Nanobody substitutions against an ASCH domain-containing protein

The target was an ASCH domain-containing protein from Eubacteriales: MKEGYKLEDTIILNGKVGWVNTGDDADSIIGIQNIQKVKRFSGEEIVVSNDGFAFSKEMESRCGWLDRYASIQMLTGDTPIDMDHIDETKIVSMEGITESEYYHRYSDYTGYLWTEEEFKCGGHDLLKILEGNMGKYIHIEIELYSRC

The starting nanobody, numbered sequentially along its chain, was: QVQLQESGGGLVAAGGSLRLSCAASGNLLIFRIVGWYRQAPGKERELVASIKVNGKTKYADSVKGRFTISRDNAKNTVYLAMASLKPEDTAVYYCAASRGRAYIPGPDPLELYEYWGQGTQVTVSS

Co-folded model of the target and the binder:
Amino acid sequence: MKEGYKLEDTIILNGKVGWVNTGDDADSIIGIQNIQKVKRFSGEEIVVSNDGFAFSKEMESRCGWLDRYASIQMLTGDTPIDMDHIDETKIVSMEGITESEYYHRYSDYTGYLWTEEEFKCGGHDLLKILEGNMGKYIHIEIELYSRC
Amino acid sequence: QVQLQESGGGLVAAGGSLRLSCAASGNLLIFRIVGWYRQAPGKERELVASIKVNGKTKYADSVKGRFTISRDNAKNTVYLAMASLKPEDTAVYYCAASRGRAYIPGPDPLELYEYWGQGTQVTVSS
């Protein structure tokens, strides 16, 4: 039990790391594909898009990512992760304050806009971790806490 | 950190074929777009073909129907199959890749591409 914090939500994702189409001109962001459902402690089920769970977008807009303390457990593999037979010795854990930051490049001549995101828990950039596991299967459990 | 290495260039007679390869030193899947550009002497670098992570492709009008871009994610390689080559196809061909996205109509600007190969020469003789 984290002293001075209240558990607000638990988000459980099980699927394949890949690009998720956000619908904007076939634009894609990193996320979790092949998700059958997303389970939340709050009781609300997130209906994922046809392409999956667009990680930073869904976490910020629907799961309340910012200004929290998070505890995250992840397991990756080359085959689908069997939720009934999770090997706890292979779980990667991290925890800390949640943050996100955006970088923009803009050209007045071409209208070019390049956006790079940082999406952190305790200093660990989750988007970079997902990039490192592109194409692999993942089970990820995220506990989100607020200060009392 | 990621390096791109082109290969497959050379001298070929007009009407001939070549296949260029672009090998990535890391996981190709991290890039939203990978493409081939070319630069002839005295000209600006121009798009030849690009392929997005969702499989959508773009081609320069001058190469449509003759060139095909493809990717093999297991081998971390992007290919440019060139057929019916003409002397005006003579140029240095560059592989380029980006995690970024431009919100403009038409070809993506060169500033979008974070990574470039060193180039491979293609020379088409009469």
């Amino acid at each position: 039990m984290k002293e001075g914090y209240k558990l607000e939500d638990t988000i459980i994702l099980n699927g394949k790391v890949g690009w998720v189409n956000t619908g904007d001109d076939a634009d894609s962001i990193i996320g979790i594909q092949n998700i059958q459902k997303v389970k939340r402690f709050s009781g609300e089920e997130i209906v994922v898009s046809n392409d999956g769970f667009a990680f930073s977008k869904e976490m910020e807009s629907r799961c309340g990512w910012l200004d929290r303390y998070a505890s995250i457990q992840m397991l990756t593999g080359d085959t689908p992760i069997d939720m009934d037979h999770i090997d706890e010795t292979k779980i990667v854990s991290m925890e800390g304050i949640t943050e996100s930051e955006y970088y923009h490049r803009y050209s007045d001549y071409t209208g070019y806009l390049w956006t790079e995101e940082e999406f952190k828990c305790g200093g660990h950039d989750l988007l970079k971790i997902l990039e490192g596991n592109m194409g692999k299967y993942i089970h990820i459990e995220i506990e989100l806490y607020s200060r009392c | 950190q990621v390096q791109l290495q082109e290969s497959g260039g050379g001298l070929v007679a007009a009407g001939g074929s070549l296949r260029l390869s672009c090998a990535a030193s890391g996981n190709l899947l991290i890039f939203r777009i990978v493409g081939w550009y070319r630069q002839a002497p005295g000209k600006e670098r121009e798009l030849v073909a690009s392929i997005k992570v969702n499989g959508k492709t773009k081609y320069a009008d001058s190469v449509k129907g003759r060139f095909t871009i493809s990717r093999d994610n297991a081998k971390n390689t992007v290919y440019l199959a060139m057929a019916s080559l003409k002397p005006e196809d003579t140029a240095v061909y560059y592989c380029a890749a980006s995690r970024g996205r431009a919100y403009i109509p038409g070809p993506d600007p060169l500033e979008l591409y974070e990574y470039w190969g060193q180039g491979t020469q293609v020379t088409v003789s009469s």

Every structure here was predicted, and each verdict on binding came from assessing those computed interfaces, with nothing measured.

The first trial made the substitution V53→I in CDR2 and gave no predicted change from the reference, the best design so far and at this point the starting nanobody. Isoleucine lengthened a branched hydrophobic side chain only modestly. Neither version settled into a reliable position on the target, and the reference was retained.

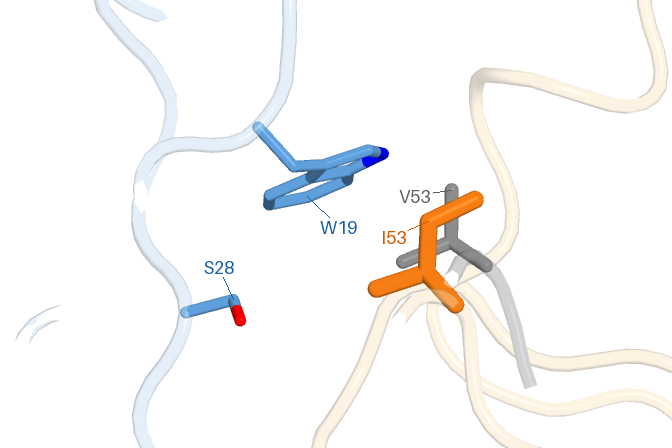
V53→I near target W19 and S28, with the old side chain in gray, the new one in orange and target residues in blue. Here and below, any dashes link polar atoms that lie close in one sampled model; the text follows the consensus of the predictions, so the two can differ.

Pairing N54→Y in CDR2 with L112→W in the nanobody's CDR3 produced a predicted loss. Both substitutions introduced bulky aromatic rings, but the binding geometry was uncertain before and after, so no contact could explain the result. Neither was kept.

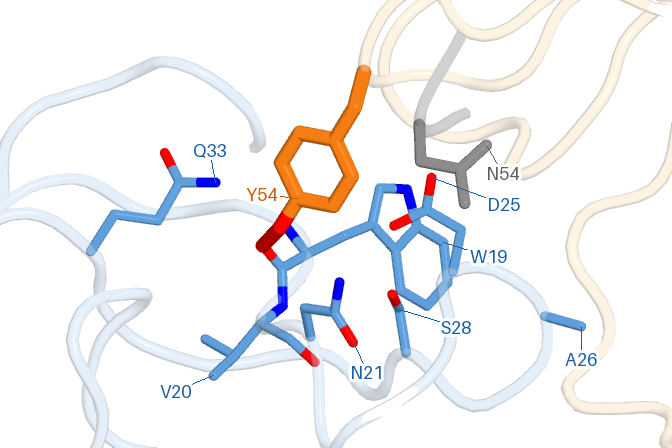
N54→Y with target residues including W19, N21, D25 and A26.

P109→S, in CDR3, was expected to hurt. Replacing proline with a small polar residue may have loosened the loop, although the models offered no dependable placement against which to check that idea. The proline stayed.

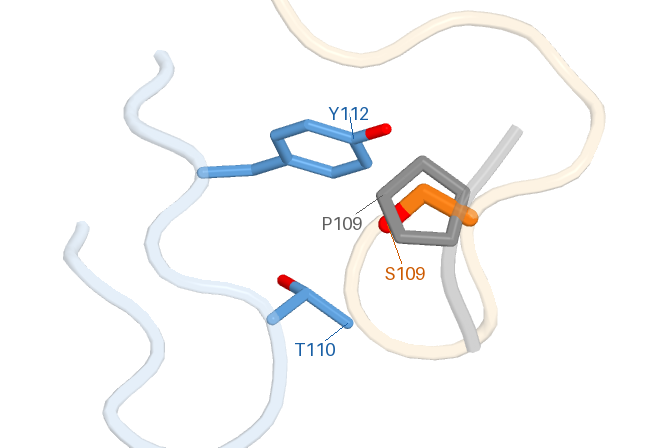
P109→S with target T110 and Y112.

With R101→Y in CDR3, the modelled interface was about as good as before. The tyrosine lay against target A26 and D27 and hydrogen-bonded to D27, whereas the arginine had not been placed with any certainty. Those identifiable contacts brought no overall advantage, and the reference remained the starting design.

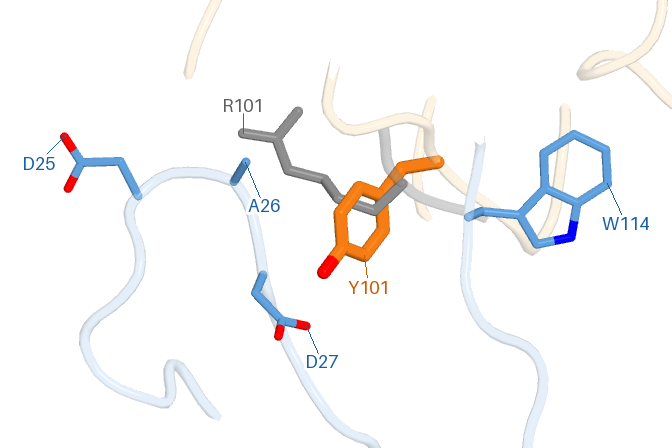
R101→Y with target D25, A26, D27 and W114.

The next trial combined Y103→F and E111→K, both in CDR3, and the modelled interface deteriorated. One substitution removed a hydroxyl and the other reversed a charge. With no trustworthy arrangement for either design, the cause was unclear, and the pair was dropped.

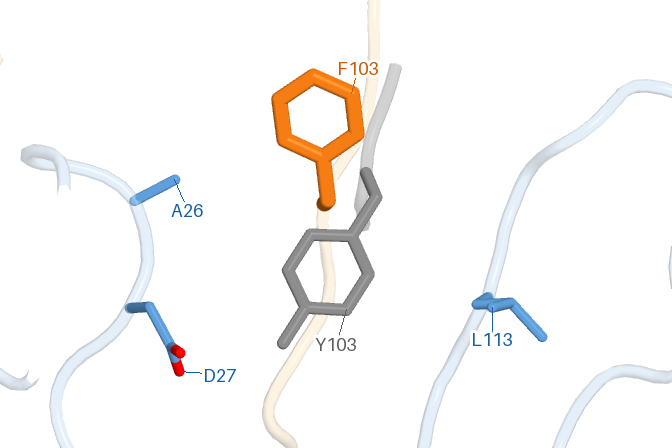
Y103→F with target A26, D27 and L113.

K56→N in CDR2 together with G100→R in CDR3 brought a predicted gain. Where the old residues had no well-defined partners, N56 now touched and hydrogen-bonded to target D25, and R100 rested on target W114. An asparagine amide can donate a hydrogen bond to aspartate, while arginine offers a long, flat-ended side chain that suits an indole ring. Either or both could have helped to seat the nanobody. This design became the reference.

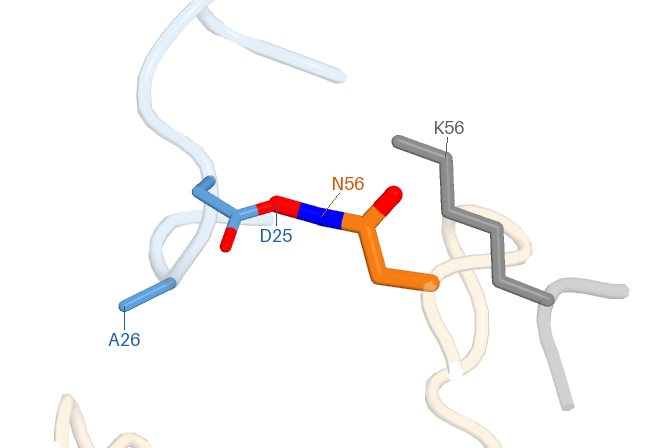
K56→N with target D25 and A26.

Changing the adjacent CDR3 arginines, R100→M and R101→E, was expected to hurt. Methionine preserved the packing on target W114. R101, however, had formed salt bridges with target D27 and E117, packed against D27 and I29, and made a main-chain hydrogen bond with T115; glutamate only rested on target A26. Nanobody A102 also came away from W114. A negative charge near two acidic residues was a plausible liability, but its effect could not be separated from that of the methionine. Both arginines were retained.

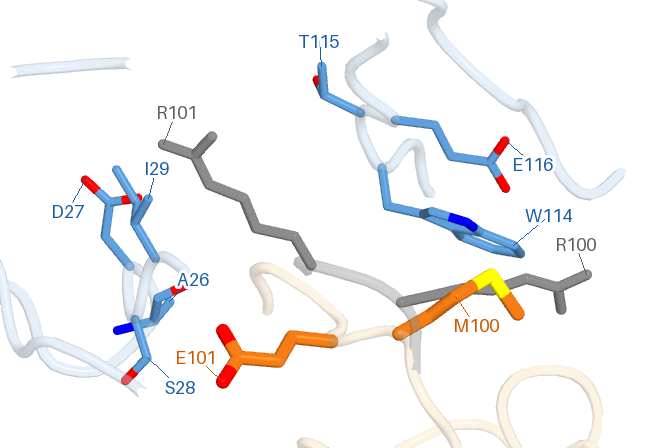
R100→M and R101→E with target residues including A26, D27, I29, W114 and T115.

R101→N alone left the modelled interface at much the same quality. The asparagine gave up the arginine's salt bridges and other contacts, making a hydrogen bond to the backbone of target A26 instead. This suggested that positive charge at 101 was dispensable, however extensive its interactions looked. The reference kept R101.

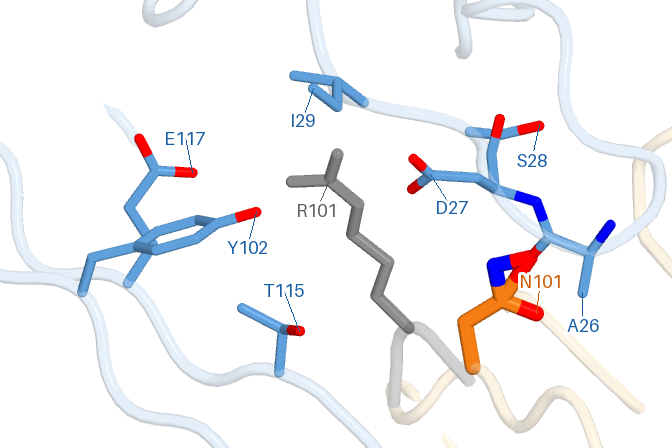
R101→N with target residues including A26, D27, T115 and E117.

A trial of N54→R in CDR2 resulted in a predicted loss. N54 had hydrogen-bonded to the backbone of target D25, while the longer arginine reached the backbone of target W19 and formed a salt bridge with D51. Meanwhile, nanobody R101 lost its salt bridge to target E117, and A102 lost its packing on target W114. The new partners may have been reached at the expense of the fit along CDR3, and N54 stayed.

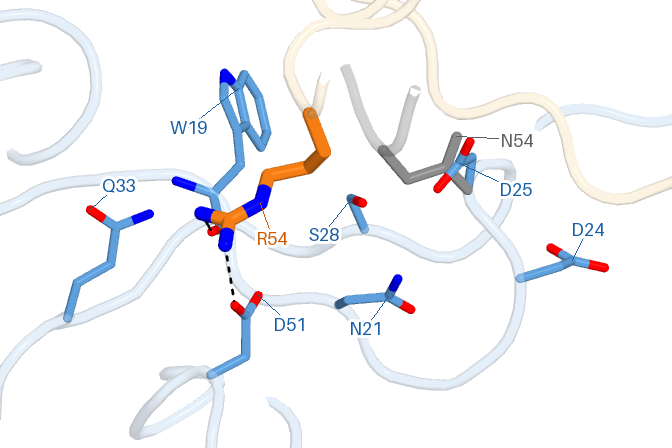
N54→R with target residues including W19, D25 and D51.

When L29→I in CDR1 was combined with V53→I, the modelled interface deteriorated. Nanobody residue 29 kept its backbone hydrogen bond to target W19 and added packing on M134, and residue 53 still lay against W19. The one contact reported missing was the packing of nanobody N56 on target D25, which hardly explained the outcome. Neither isoleucine was adopted.

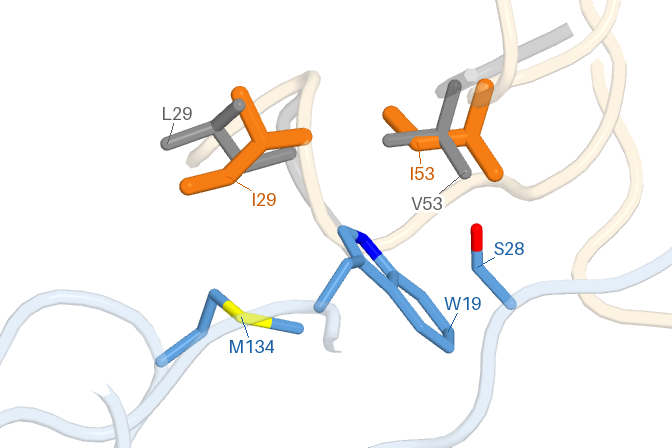
L29→I and V53→I with target W19, S28 and M134.

R32→N in CDR1 and Y103→V in CDR3 were together expected to help. R32 had packed on target W19 and hydrogen-bonded to the backbone of S28, and N32 kept only the packing. Y103 had rested on target A26, whereas valine just grazed target Y112 and L113. Nanobody N56 also stopped packing on target D25. The contacts therefore did not account for the gain, though smaller side chains may have let the loops settle more easily. Both substitutions entered the reference.

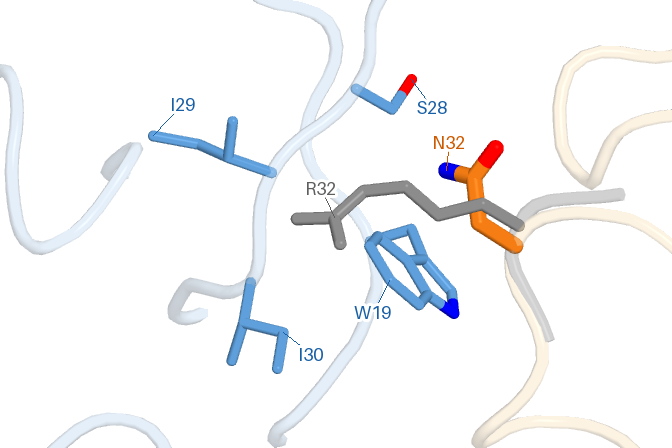
R32→N with target W19, S28, I29 and I30.

With V53→P in CDR2, the modelled interface improved. Proline packed on target W19 as valine had, and the new contacts appeared in CDR3: V103 settled against target A26 and D27, and E111 against target L113. Because isoleucine at 53 had shown no benefit, added hydrophobic bulk seemed an unlikely route to a better fit. Proline's compact ring and restricted backbone may instead have held CDR2 in a shape that seated the whole nanobody better. It was carried forward.

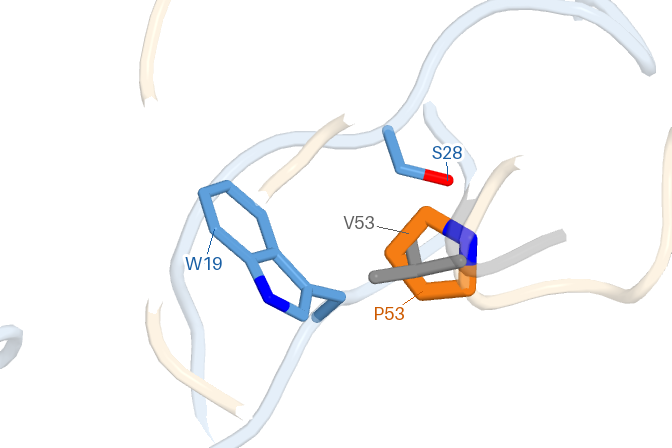
V53→P with target W19 and S28.

K52→F in CDR2 with P109→F in CDR3 gave a large predicted loss. The hydrogen bond from K52 to the backbone of target A26 gave way to packing alone. P109 had lain against target T110 and L113, while F109 contacted S107, T110 and Y112. Nanobody N54 lost its bond to the backbone of target D25, and A102 and V103 left target W114 and A26, respectively. The rings seemed to have disturbed both loops, and neither was kept.

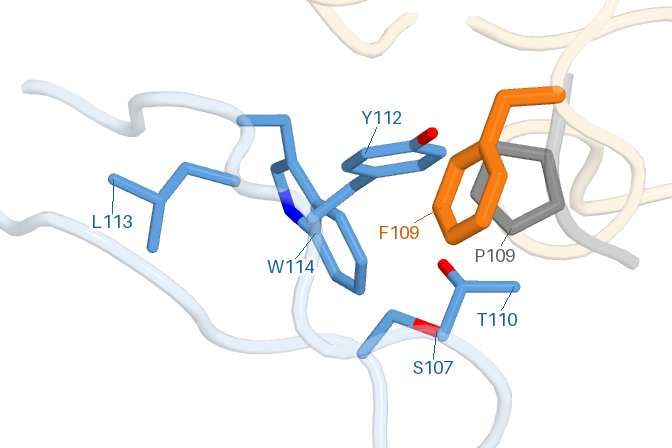
P109→F with target S107, T110, Y112, L113 and W114.

The CDR3 pair I104→G and P105→S was expected to hurt. Glycine removed the packing that I104 had provided on target Y112, while position 105 had no persistent partner as either proline or serine. Nanobody E111 picked up target W114, but A102 lost it, and V103 left target A26 and D27. Removing a hydrophobic contact and a backbone restraint together probably made the loop less well defined. The reference was unchanged.

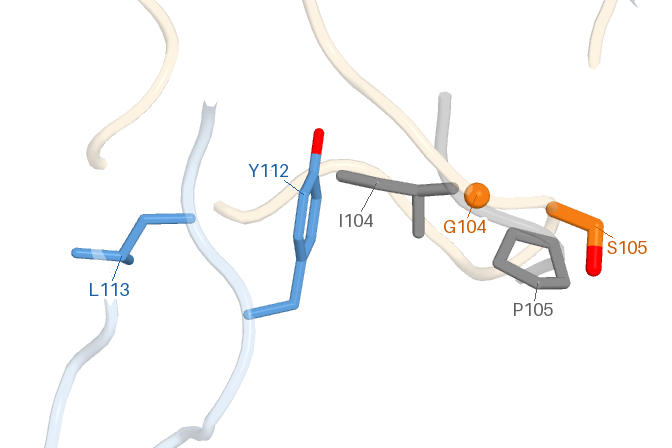
I104→G and P105→S with target Y112 and L113.

Tested alone, P109→F made the modelled interface deteriorate sharply. Phenylalanine kept the contact with target T110 but exchanged L113 for Y112. Nanobody V103 moved from target A26 and D27 to W114 and T115, gaining a main-chain hydrogen bond with L113, and A102 lost its place on W114. This substitution was thus enough to rearrange the CDR3 contacts. Since serine had also fared poorly here in the starting design, the loop probably depended on proline's shape, and P109 was retained.

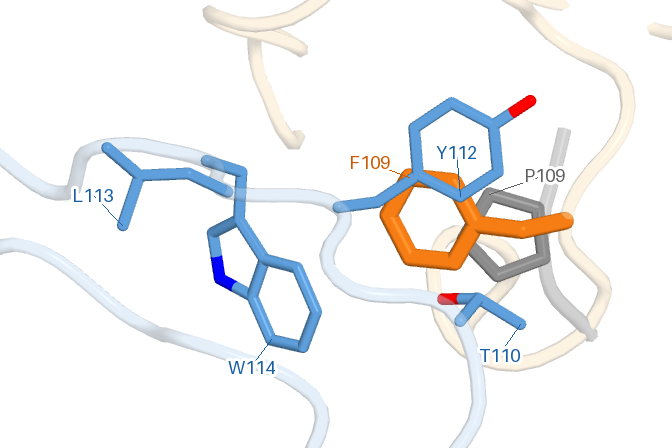
P109→F with target T110, Y112, L113 and W114.

Combining G106→I with P109→F, both in CDR3, led to a predicted loss. G106 had made no lasting contact, and isoleucine only brushed target Y112 and L113. F109 lay on target S107 instead of the proline's partners, T110 and L113. Again V103 shifted from target A26 and D27 to W114 and T115, and A102 came off W114. The setback was smaller than with F109 alone, for no reason evident in the contacts, and the pair was discarded.

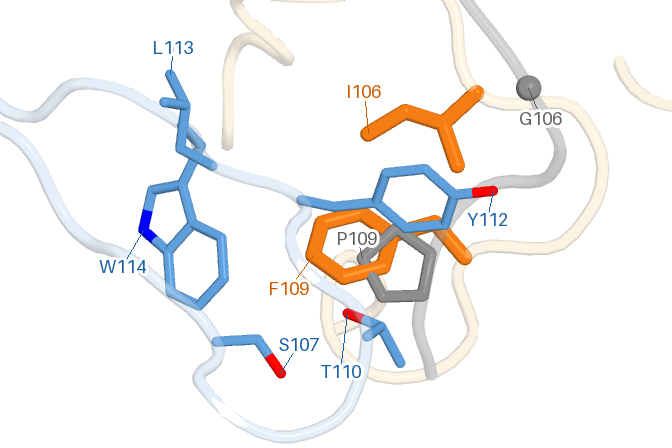
G106→I and P109→F with target S107, T110, Y112, L113 and W114.

K52→F together with G106→I was expected to hurt badly. F52 packed on target D25 and A26 but could not supply lysine's hydrogen bond, and I106 added packing on target Y112. New contacts joined nanobody N32 to the backbone of target A26, N56 to D25 and R101 to D27. Against these, N54 lost its bond to the D25 backbone, A102 left W114 and V103 left A26. Both designs containing F52 had lost the same hydrogen bonds from CDR2, which cast suspicion on it, although it was never tested alone. The reference stood.

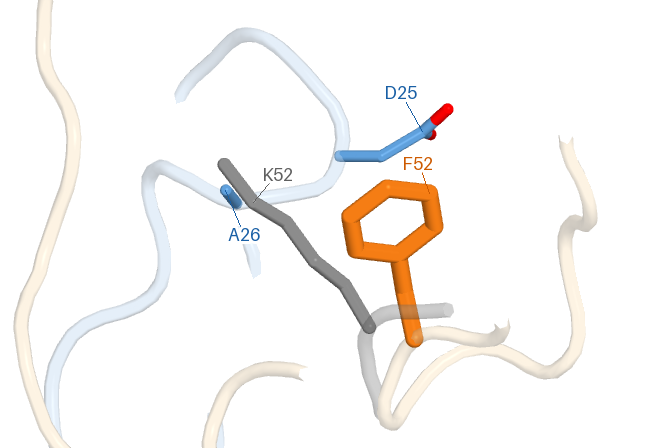
K52→F with target D25 and A26.

P53→L in CDR2 with R100→P in CDR3 produced a large predicted loss. Leucine made only glancing contact with target W19, where proline had packed. Residue 100 moved from target W114 to W19 and S28, while nanobody R99 arrived on W19 and R101 on W114. N32 lost both its packing on W19 and the hydrogen bond it made in the reference to the backbone of target S28, and K52 lost its bond to target A26. The nanobody appeared to have shifted across the site, perhaps because a backbone restraint was removed from one loop and imposed on another. Neither substitution was kept.

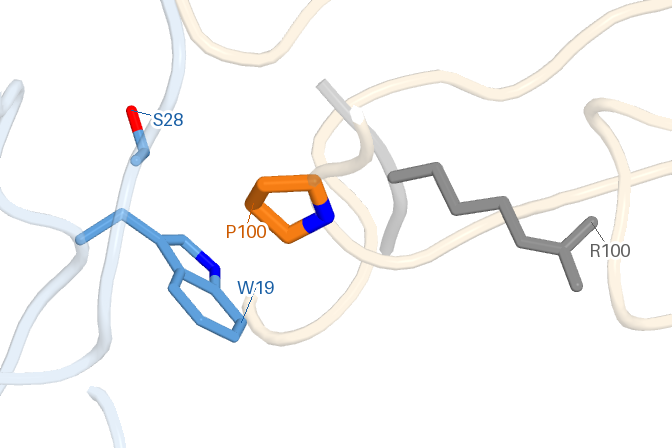
R100→P with target W19 and S28, the old nanobody being superimposed on the new pose.

The best design overall carried R32→N, V53→P, K56→N, G100→R and Y103→V. It represented a large predicted gain over the start, though its interface was modelled with only moderate confidence. Its sequence was: QVQLQESGGGLVAAGGSLRLSCAASGNLLIFNIVGWYRQAPGKERELVASIKPNGNTKYADSVKGRFTISRDNAKNTVYLAMASLKPEDTAVYYCAASRRRAVIPGPDPLELYEYWGQGTQVTVSS

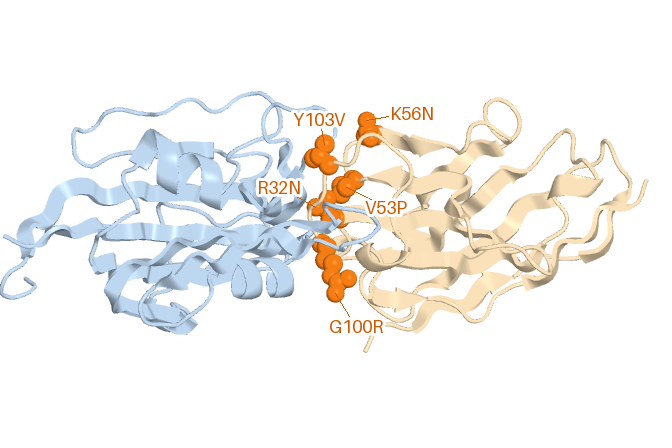
The complete final complex, with the target in pale blue, the nanobody in pale orange and the side chains that differ from the start as orange spheres.

The predictions favored a binder that covered both target W19 and target W114. Around W19, they favored compact side chains, N32 and especially P53, the only retained substitution whose benefit was isolated. Nanobody L29 added a backbone hydrogen bond to W19 and, with I30, hydrophobic cover for target M134. Along the target's D25 to S28 stretch, the preferred side chains were hydrogen-bond donors able to reach its backbone, namely K52, N54 and N32, with the small V103 packed against A26 and D27. N56 was retained but had no steady contact in the final model.

Around target W114, the models favored packing from nanobody R100, A102 and L112, with hydrophobic I104 on target Y112, P109 on T110 and L113, and E111 also against L113. R99 paired with target E131 and R101 with D27 and E117, although a neutral asparagine was tolerated at 101. The predictions argued most directly against replacing P109 or putting arginine at 54. On the weaker evidence of paired substitutions, they also disfavored aromatics at 52 and 54, glutamate at 101, proline at 100, leucine at 53 and removal of I104 and P105. New contacts did not reliably bring a predicted gain, and losing the packing of A102 on target W114 was a recurring sign of a poorer modelled interface.